# Fitting a nanobody to an Hpt domain

The target was an Hpt domain-containing protein from Treponema parvum, possibly a single domain of a larger chain. The site was a mostly helical surface that mixed hydrophobic side chains and glycines with charged and polar groups.

Target sequence: MDLQILDVKQAMDMVDNDESLFTILLEGFLTDTQFDKDRLAELIKQKKFEEAASSVHRVKGAARQLCAQQLAAKGQELEDLLRRKSDEDAALKAKEFFDLYDKTRKIMSDELRRLK

Starting nanobody: QVKLEESGGGLVQAGRSLRLSCAASEHLESLFLVGWFRQAPGKERESVAVILVSTGRTSYADSVKGRFTISRDNAKKTLYLQMNSLKPEDTAVYYCAALSWDSPKLFSWGQGTQVTVSS

Folding the sequences together gives this model.
């Protein structure tokens, strides 16, 4: 079973089909979970793995709450790598996470526009 | 898991006011979203007012706009709902709710406080 980038049906079910609440949660992700990609890349470069993992953990949690399944899964993978204090493939995994984060934001923005 | 406890409910005449309070076990600024929900007899639970914690943005149900105000006191770890111009249709159990960044559950809920508005 393929993970979805944004599982709108599941997210709506979890908020009891409250479109207003879902709209607010989407807005919250797009505006409040600001993710500084350059800072994360720098933290990994400096081997500050705990700080890097905490940044990823926050975005992963928000993605999970909104049923952005792929971003949550990729974020978990990257967080686990960083908490092992391994720089093995950390830069590559971070890039994959960045690319998916951007794609996820676009899909959430499109969904927000549809609901308005 | 954040623990939430509501207070301030009661019986009140239509047109009057009540203020609900919600004490949280954690600092409110560490949460993603906080808010008030209500459930009237025989109806599904609905959101009443919510705050996005990091920006302070609020959203209200259409039925309460202009009458209800959500606010918070971060120092006291307390969320408030000021309910003015109460109507009989506002009668419900009111729940304080919070959403954290890494909770395994979508929302943490208080036990609820009854608000009854008589005509």
């Amino acid at each position: 079973m393929d993970l979805q980038i944004l599982d709108v049906k599941q997210a709506m079910d979890m908020v009891d089909n409250d479109e207003s609440l879902f709209t607010i949660l989407l807005e919250g992700f797009l505006t409040d979970t600001q993710f500084d990609k350059d800072r994360l890349a720098e933290l990994i470069k400096q081997k500050k793995f705990e700080e890097a993992a905490s940044s990823v953990h926050r975005v992963k949690g928000a993605a999970r709450q909104l049923c952005a399944q792929q971003l949550a899964a990729k974020g978990q993978e990257l967080e686990d790598l960083l908490r092992r204090k391994s720089d093995e493939d950390a830069a590559l995994k971070a890039k994959e996470f960045f690319d998916l984060y951007d794609k996820t934001r676009k899909i959430m923005s499109d969904e927000l526009r549809r609901l308005k | 898991q954040v623990k939430l406890e509501e207070s301030g409910g009661g019986l009140v005449q239509a047109g009057r006011s009540l203020r609900l309070s919600c004490a949280a076990s954690e600092h409110l600024e560490s949460l993603f979203l906080v808010g008030w929900f209500r459930q009237a007899p025989g109806k599904e639970r609905e959101s009443v007012a919510v705050i996005l914690v990091s920006t302070g943005r609020t959203s209200y149900a259409d039925s309460v706009k202009g009458r209800f105000t959500i606010s918070r006191d971060n120092a006291k770890k307390t969320l408030y709902l000021q309910m003015n111009s109460l109507k009989p249709e506002d009668t419900a159990v009111y729940y304080c709710a919070a959403l954290s960044w890494d909770s395994p559950k979508l929302f943490s809920w208080g036990q609820g406080t009854q608000v009854t508005v008589s005509s």

All structures and outcomes here were computed, so they are plausible predictions that no experiment has checked. Residues are numbered sequentially along each chain, without an antibody numbering scheme. Edits always refer to the binder, and each mutant was built on and compared with the working design, the best one up to that point.

## CDR1 and its neighbouring loops

The first mutant paired F32W in CDR1 with K105T in CDR3. The binder's F32 rested against target L25 and G28, while its K105 grazed target Q65. The pair was predicted to come out ahead of the starting nanobody, and it became the working design.

W32 kept the old contacts, reached target F29, A62, Q65 and L66, and hydrogen-bonded to target D32. T105 made a backbone hydrogen bond to target Q65. The larger ring may have filled the space between helices better, though neither edit was tried alone.

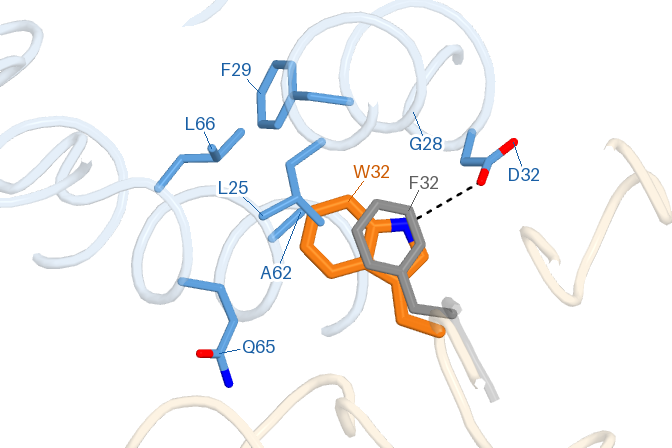
F32W among target L25, G28, F29, D32, A62, Q65 and L66, with the old side chain gray, the new one orange and target residues blue. Dashes in these pictures mark polar contacts in a single prediction; the text counts only contacts that most of the models share.

V53G removed a CDR2 side chain that had no lasting contact with the target. The binder's predicted hold was essentially unchanged, and the edit was not kept. Glycine made no steady contact either, which probably explains why it mattered so little.

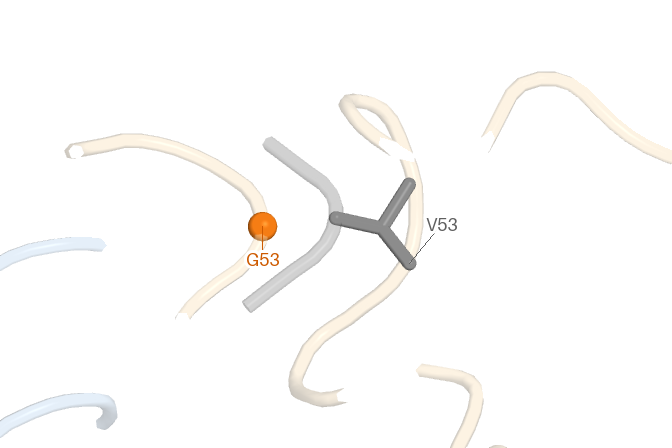
V53G, with no target residue near enough to be drawn.

Next came L52K, S100N, S103L and L106S together. The binder's L52 lay against target G28, its L106 met target M14 and Q65, and both serines made backbone hydrogen bonds to that glutamine. Binding was expected to be far weaker than the working design's, and the set was dropped.

This mutant could not be placed reliably on the target, so its contacts are unknown. Losing both leucines' hydrophobic surfaces is a plausible cause.

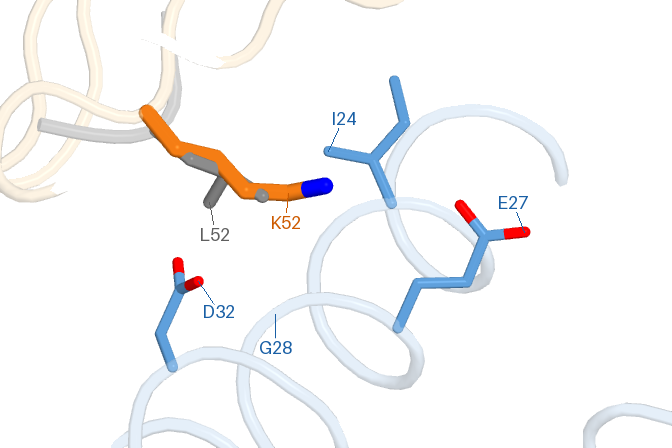
L52K with target I24, E27, G28 and D32.

Another mutant combined L33P, L52H, R57G and L106N. Besides the same two leucines, it replaced the binder's L33, which brushed target I24 and L25, and its R57, which brushed target T31. It was predicted to fall far behind the working design and was discarded.

The binder shifted on the target. P33 settled against target I24 and L25, and H52 hydrogen-bonded to target T31 and D32, but G57 had no steady partner and N106 only skimmed target Q65. The bond from binder S47 to target D18 also disappeared. The new polar contacts apparently could not repay what was lost.

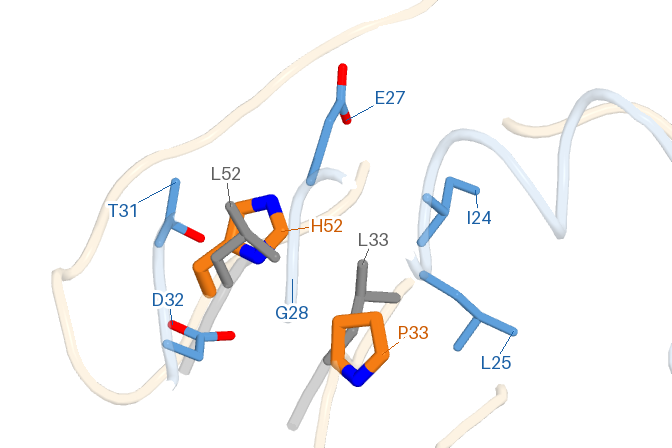
L52H and L33P near target I24, L25, E27, G28, T31 and D32, with the old binder laid onto the new pose.

## CDR2 along the target's I24 to D32 stretch

T55S took a methyl group off a threonine that only just reached target D32. The binder's modelled hold tightened, and the edit joined the working design.

S55 touched target D32 just as lightly, so its own contacts do not explain the gain. Elsewhere, binder L33 met target L25 and binder L52 met target I24, suggesting that the smaller residue let the loops settle.

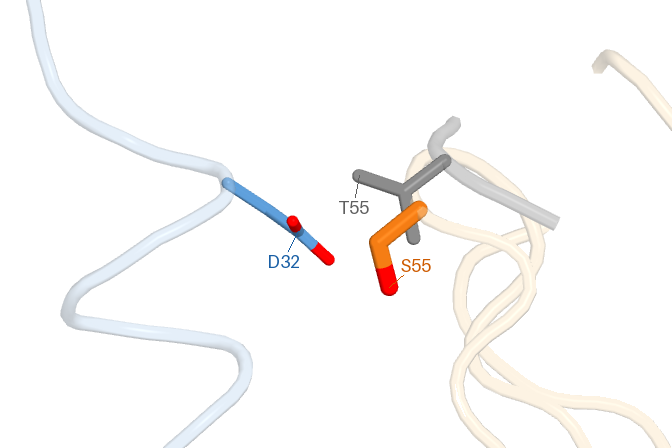
T55S beside target D32.

S54Y and T58W put aromatic rings at two marginal positions: the serine had grazed target D32 and R58, and the threonine target I24. Expected binding was on par with the working design's, so neither was kept.

Y54 leaned on target D32 and R58, and binder S55 gained a hydrogen bond to that aspartate, while W58 still hardly reached target I24. Extra contact did not amount to an advantage.

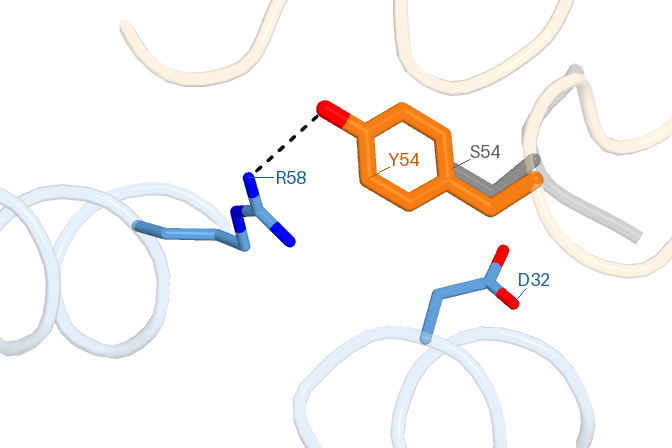
S54Y beside target D32 and R58.

S59I replaced a serine in light contact with target S20 and I24. The prediction put it behind the working design, and serine stayed.

I59 did press against target I24, but binder L33 left target L25 and binder S47 lost its backbone hydrogen bond to target D18. The branched side chain may have bought a local contact at the expense of the wider fit.

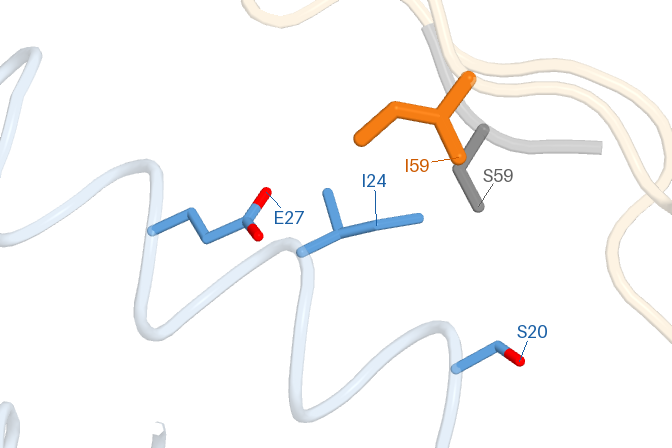
S59I near target S20, I24 and E27.

L52F enlarged the leucine lying across target I24 and G28. The binder's predicted hold loosened, and the edit was set aside.

F52 kept those partners and added target E27 and D32, yet binder S47 lost its hydrogen bonding to target D18, and binder W32 parted from target L66. A glycine in a helix leaves a shallow hollow, and leucine may have fitted the one at target G28 better than a rigid ring did.

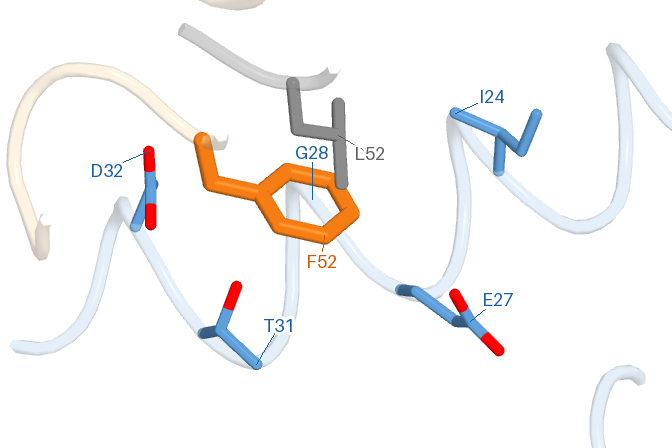
L52F with target I24, E27, G28, T31 and D32.

## CDR3 and the target's H57 to Q65 stretch

L99F changed a CDR3 leucine that sat against target L25 and Q65. Binding was expected to be far weaker than the working design's, so leucine remained.

F99 touched the same residues, and the only other change was that binder D102 traded close packing with target H57 for a hydrogen bond. These contacts do not explain so large a loss, though the ring may have been a poor shape for the space.

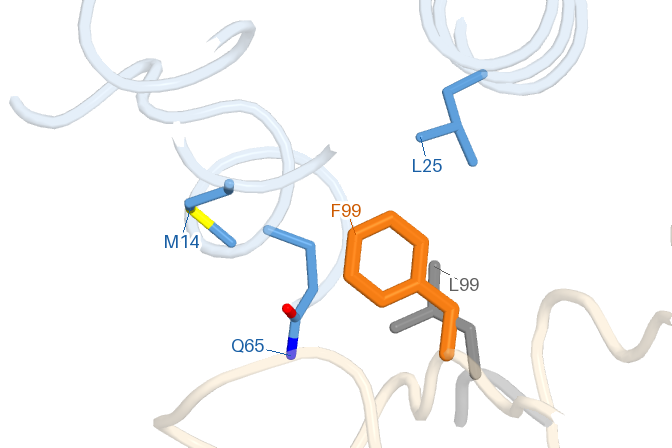
L99F among target M14, L25 and Q65.

L52M, D102R, P104G and L106Y arrived together. Beforehand, binder L52 covered target I24 and G28, D102 met target H57, L106 met target M14, and P104 had no steady partner. The mutant was predicted to finish far behind the working design and went no further.

M52 lay against target G28 and D32, having left I24. R102 found no lasting contact, and G104 and Y106 merely brushed target Q65. A salt bridge from binder R57 to target E27 was also lost. Arginine may have been unwelcome near the target's R58 and R64, but no single edit can be blamed.

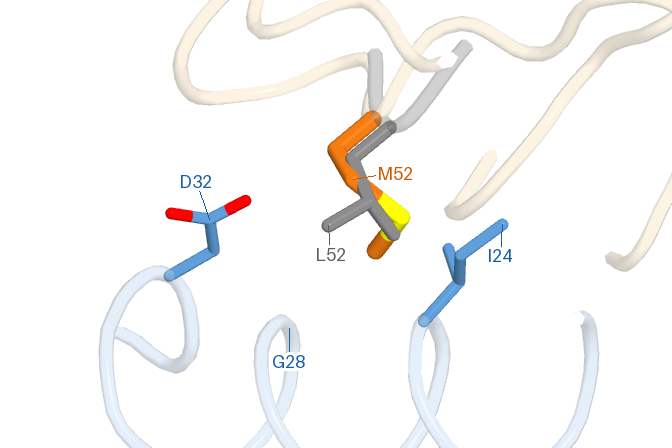
L52M near target I24, G28 and D32.

W101I replaced a tryptophan that spanned target D32, R58 and A62. The modelled grip on the target slackened, and tryptophan was retained.

I101 reached target R58 and G61 but gave up D32 and A62. A broad aromatic face can lie along an arginine and cover neighbouring surface, which the compact isoleucine probably did less well.

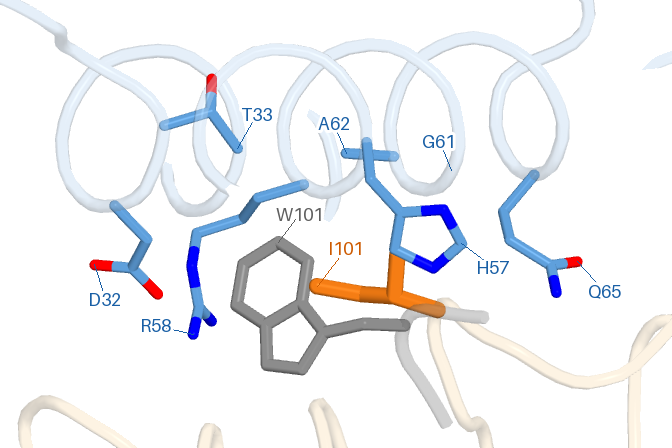
W101I with target D32, R58, G61, A62 and their neighbours.

## Where the loops meet target I24, D32 and Q65

R57I exchanged the CDR2 arginine that formed a salt bridge with target E27. It was predicted to come out ahead of the working design and was carried forward.

I57 nestled against target I24, and binder W32 gained packing with target D32, although binder L33 left target L25. Exposed salt bridges often contribute little because water competes for both charges, so covering a hydrophobic side chain may have been the better bargain.

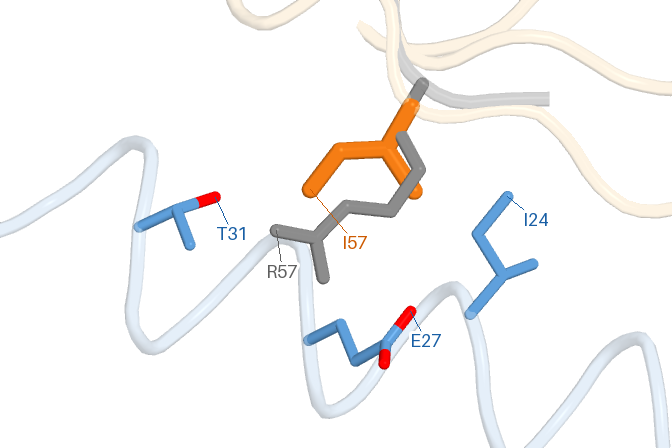
R57I near target I24, E27 and T31.

V50F, L52I, S59T and S100N made up the next mutant. The binder's V50, L52 and S59 all bore on target I24, with L52 also on G28, and its S100 made a backbone hydrogen bond to target Q65. The predicted hold loosened sharply, and none of the edits was kept.

I52 and T59 stayed on target I24, but F50 scarcely reached it. N100 lost the bond to target Q65, and binder W32 lost its bond to target D32. Reshaping several neighbours at once may have spoiled their joint fit.

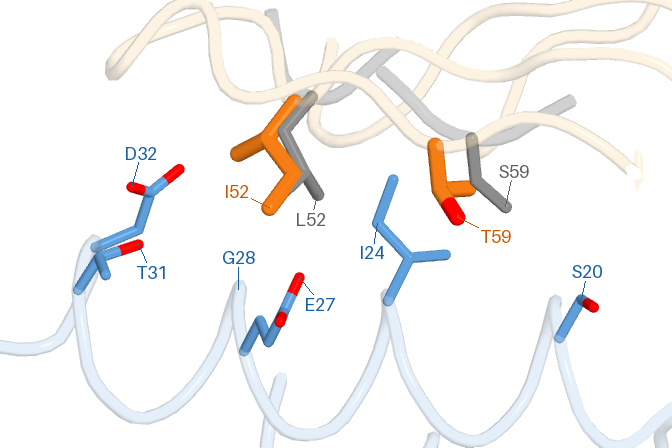
L52I and S59T with target S20, I24, E27, G28, T31 and D32.

W32F, S54L, W101Y and D102S involved all three loops. Binder W32 had contacted target L25, G28, D32, A62 and Q65, while S54 grazed target D32. Binder W101 had covered target D32, T33, R58 and A62, and D102 had touched target H57 and formed a salt bridge with target R64. Binding was expected to be stronger than the working design's, and all four edits were adopted.

The restored F32 sat on target G28 and A62. L54 lay against target D32 and Q34, with a backbone hydrogen bond to the aspartate, which binder S55 now bonded to as well. Y101 covered target R58 and G61, and S102 hydrogen-bonded to target H57. Smaller rings may have freed target D32 for CDR2, but the credit belongs to the set.

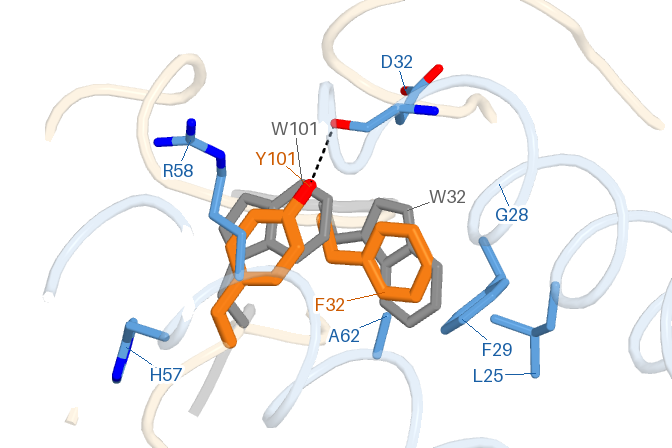
W32F and W101Y among target L25, G28, F29, D32, H57, R58 and A62.

L52S and S59G shrank two CDR2 residues. The leucine had stretched over target I24, E27 and G28, and the serine had rested on target I24. The prediction placed the pair far behind the working design, and it was dropped.

S52 and G59 kept only glancing contacts, and binder F32 came off target G28. Stripping the cover from target I24 and G28 was the likely cost.

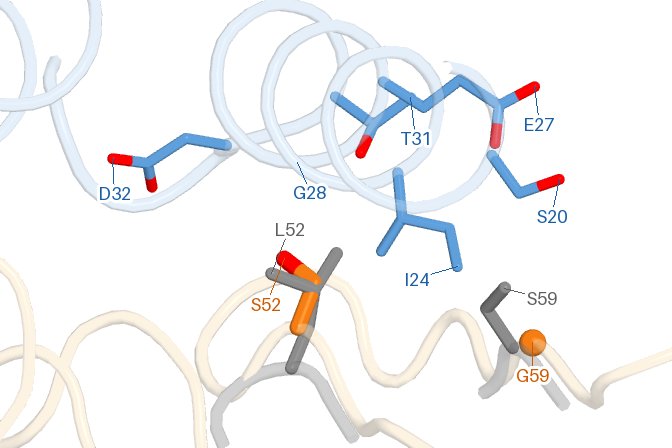
L52S and S59G near target S20, I24, E27, G28, T31 and D32.

L99R put a charge in place of the leucine against target Q65. The binder's computed hold weakened, and the edit was not taken up.

R99 touched target L25 and hydrogen-bonded to target Q65, including its backbone. Those bonds may not have repaid the cost of drawing a charge out of water. Together with L99F, this suggested a preference for a modest aliphatic side chain here.

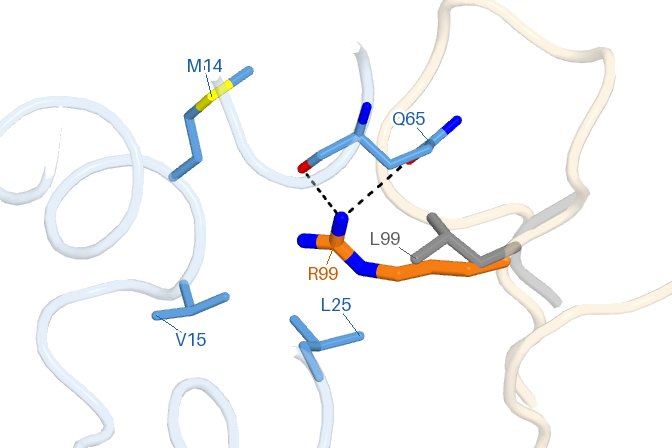
L99R among target M14, V15, L25 and Q65.

F32Y, V53A, T58G and S102G were tried as a group. Binder F32 sat on target G28 and A62, V53 skimmed target D32, T58 skimmed target I24, and S102 hydrogen-bonded to target H57. Expected binding was level with that of the working design, which stayed as it was.

Y32 added hydrogen bonds to the backbone of target L25 and F29, while A53 and G58 remained peripheral. G102 lost the bond to target H57, and binder S59 slipped off target I24. Gains and losses may have cancelled.

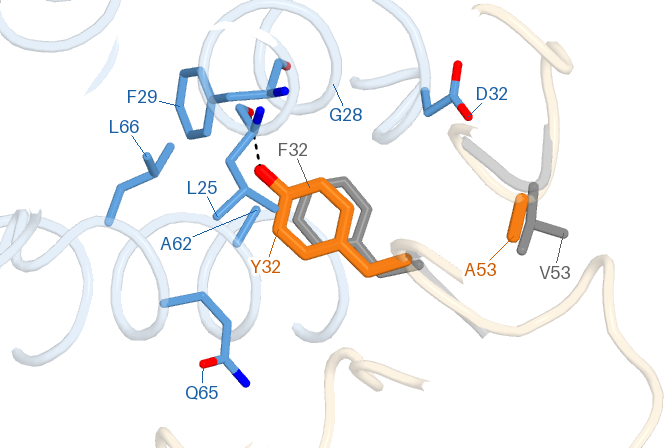
F32Y and V53A with target L25, G28, F29, D32, A62, Q65 and L66.

## The whole interface

The best design carried S54L, T55S, R57I, W101Y, D102S and K105T, with binder position 32 back at phenylalanine. It was predicted to bind far better than the starting nanobody, and its interface was modelled with confidence.

Final sequence: QVKLEESGGGLVQAGRSLRLSCAASEHLESLFLVGWFRQAPGKERESVAVILVLSGITSYADSVKGRFTISRDNAKKTLYLQMNSLKPEDTAVYYCAALSYSSPTLFSWGQGTQVTVSS

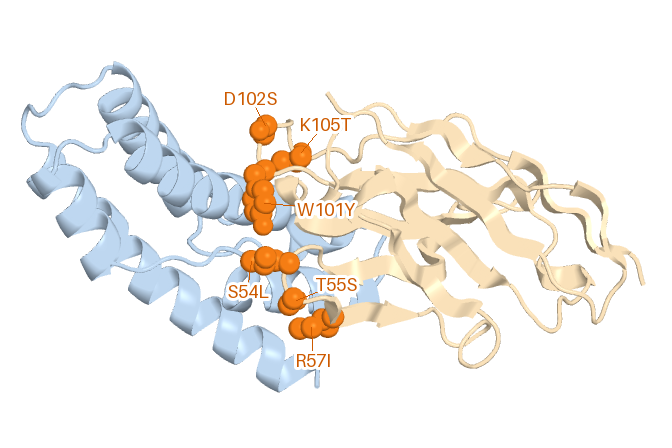
The final complex, with the target pale blue, the binder pale orange and side chains that differ from the start as orange spheres.

The predictions favored a close, mostly aliphatic cover for target I24 and G28, built from the binder's V50 and L52 with a small serine at 59. Every mutant that replaced L52 fared worse, although only L52F isolated that position. Nearby on the binder, isoleucine was preferred to arginine at 57, and serine to threonine at 55.

They also favored an aromatic ring at binder position 32 over target G28 and A62, another at 101 against target R58, and leucine at 99 beside target Q65. Binder F37 and F107 covered target L21 but were never varied. Hydrogen bonds from uncharged binder residues completed the interface: S47 to target D18, L54 and S55 to target D32, S100 to target Q65, and S102 to target H57.

On these predictions, the things to avoid are extra bulk at binder positions 52, 59 and 99, arginine at 99, shrinking 52 and 59 together, and giving up the ring at 101. A new contact was no guarantee of a better design, especially when others were lost to make it.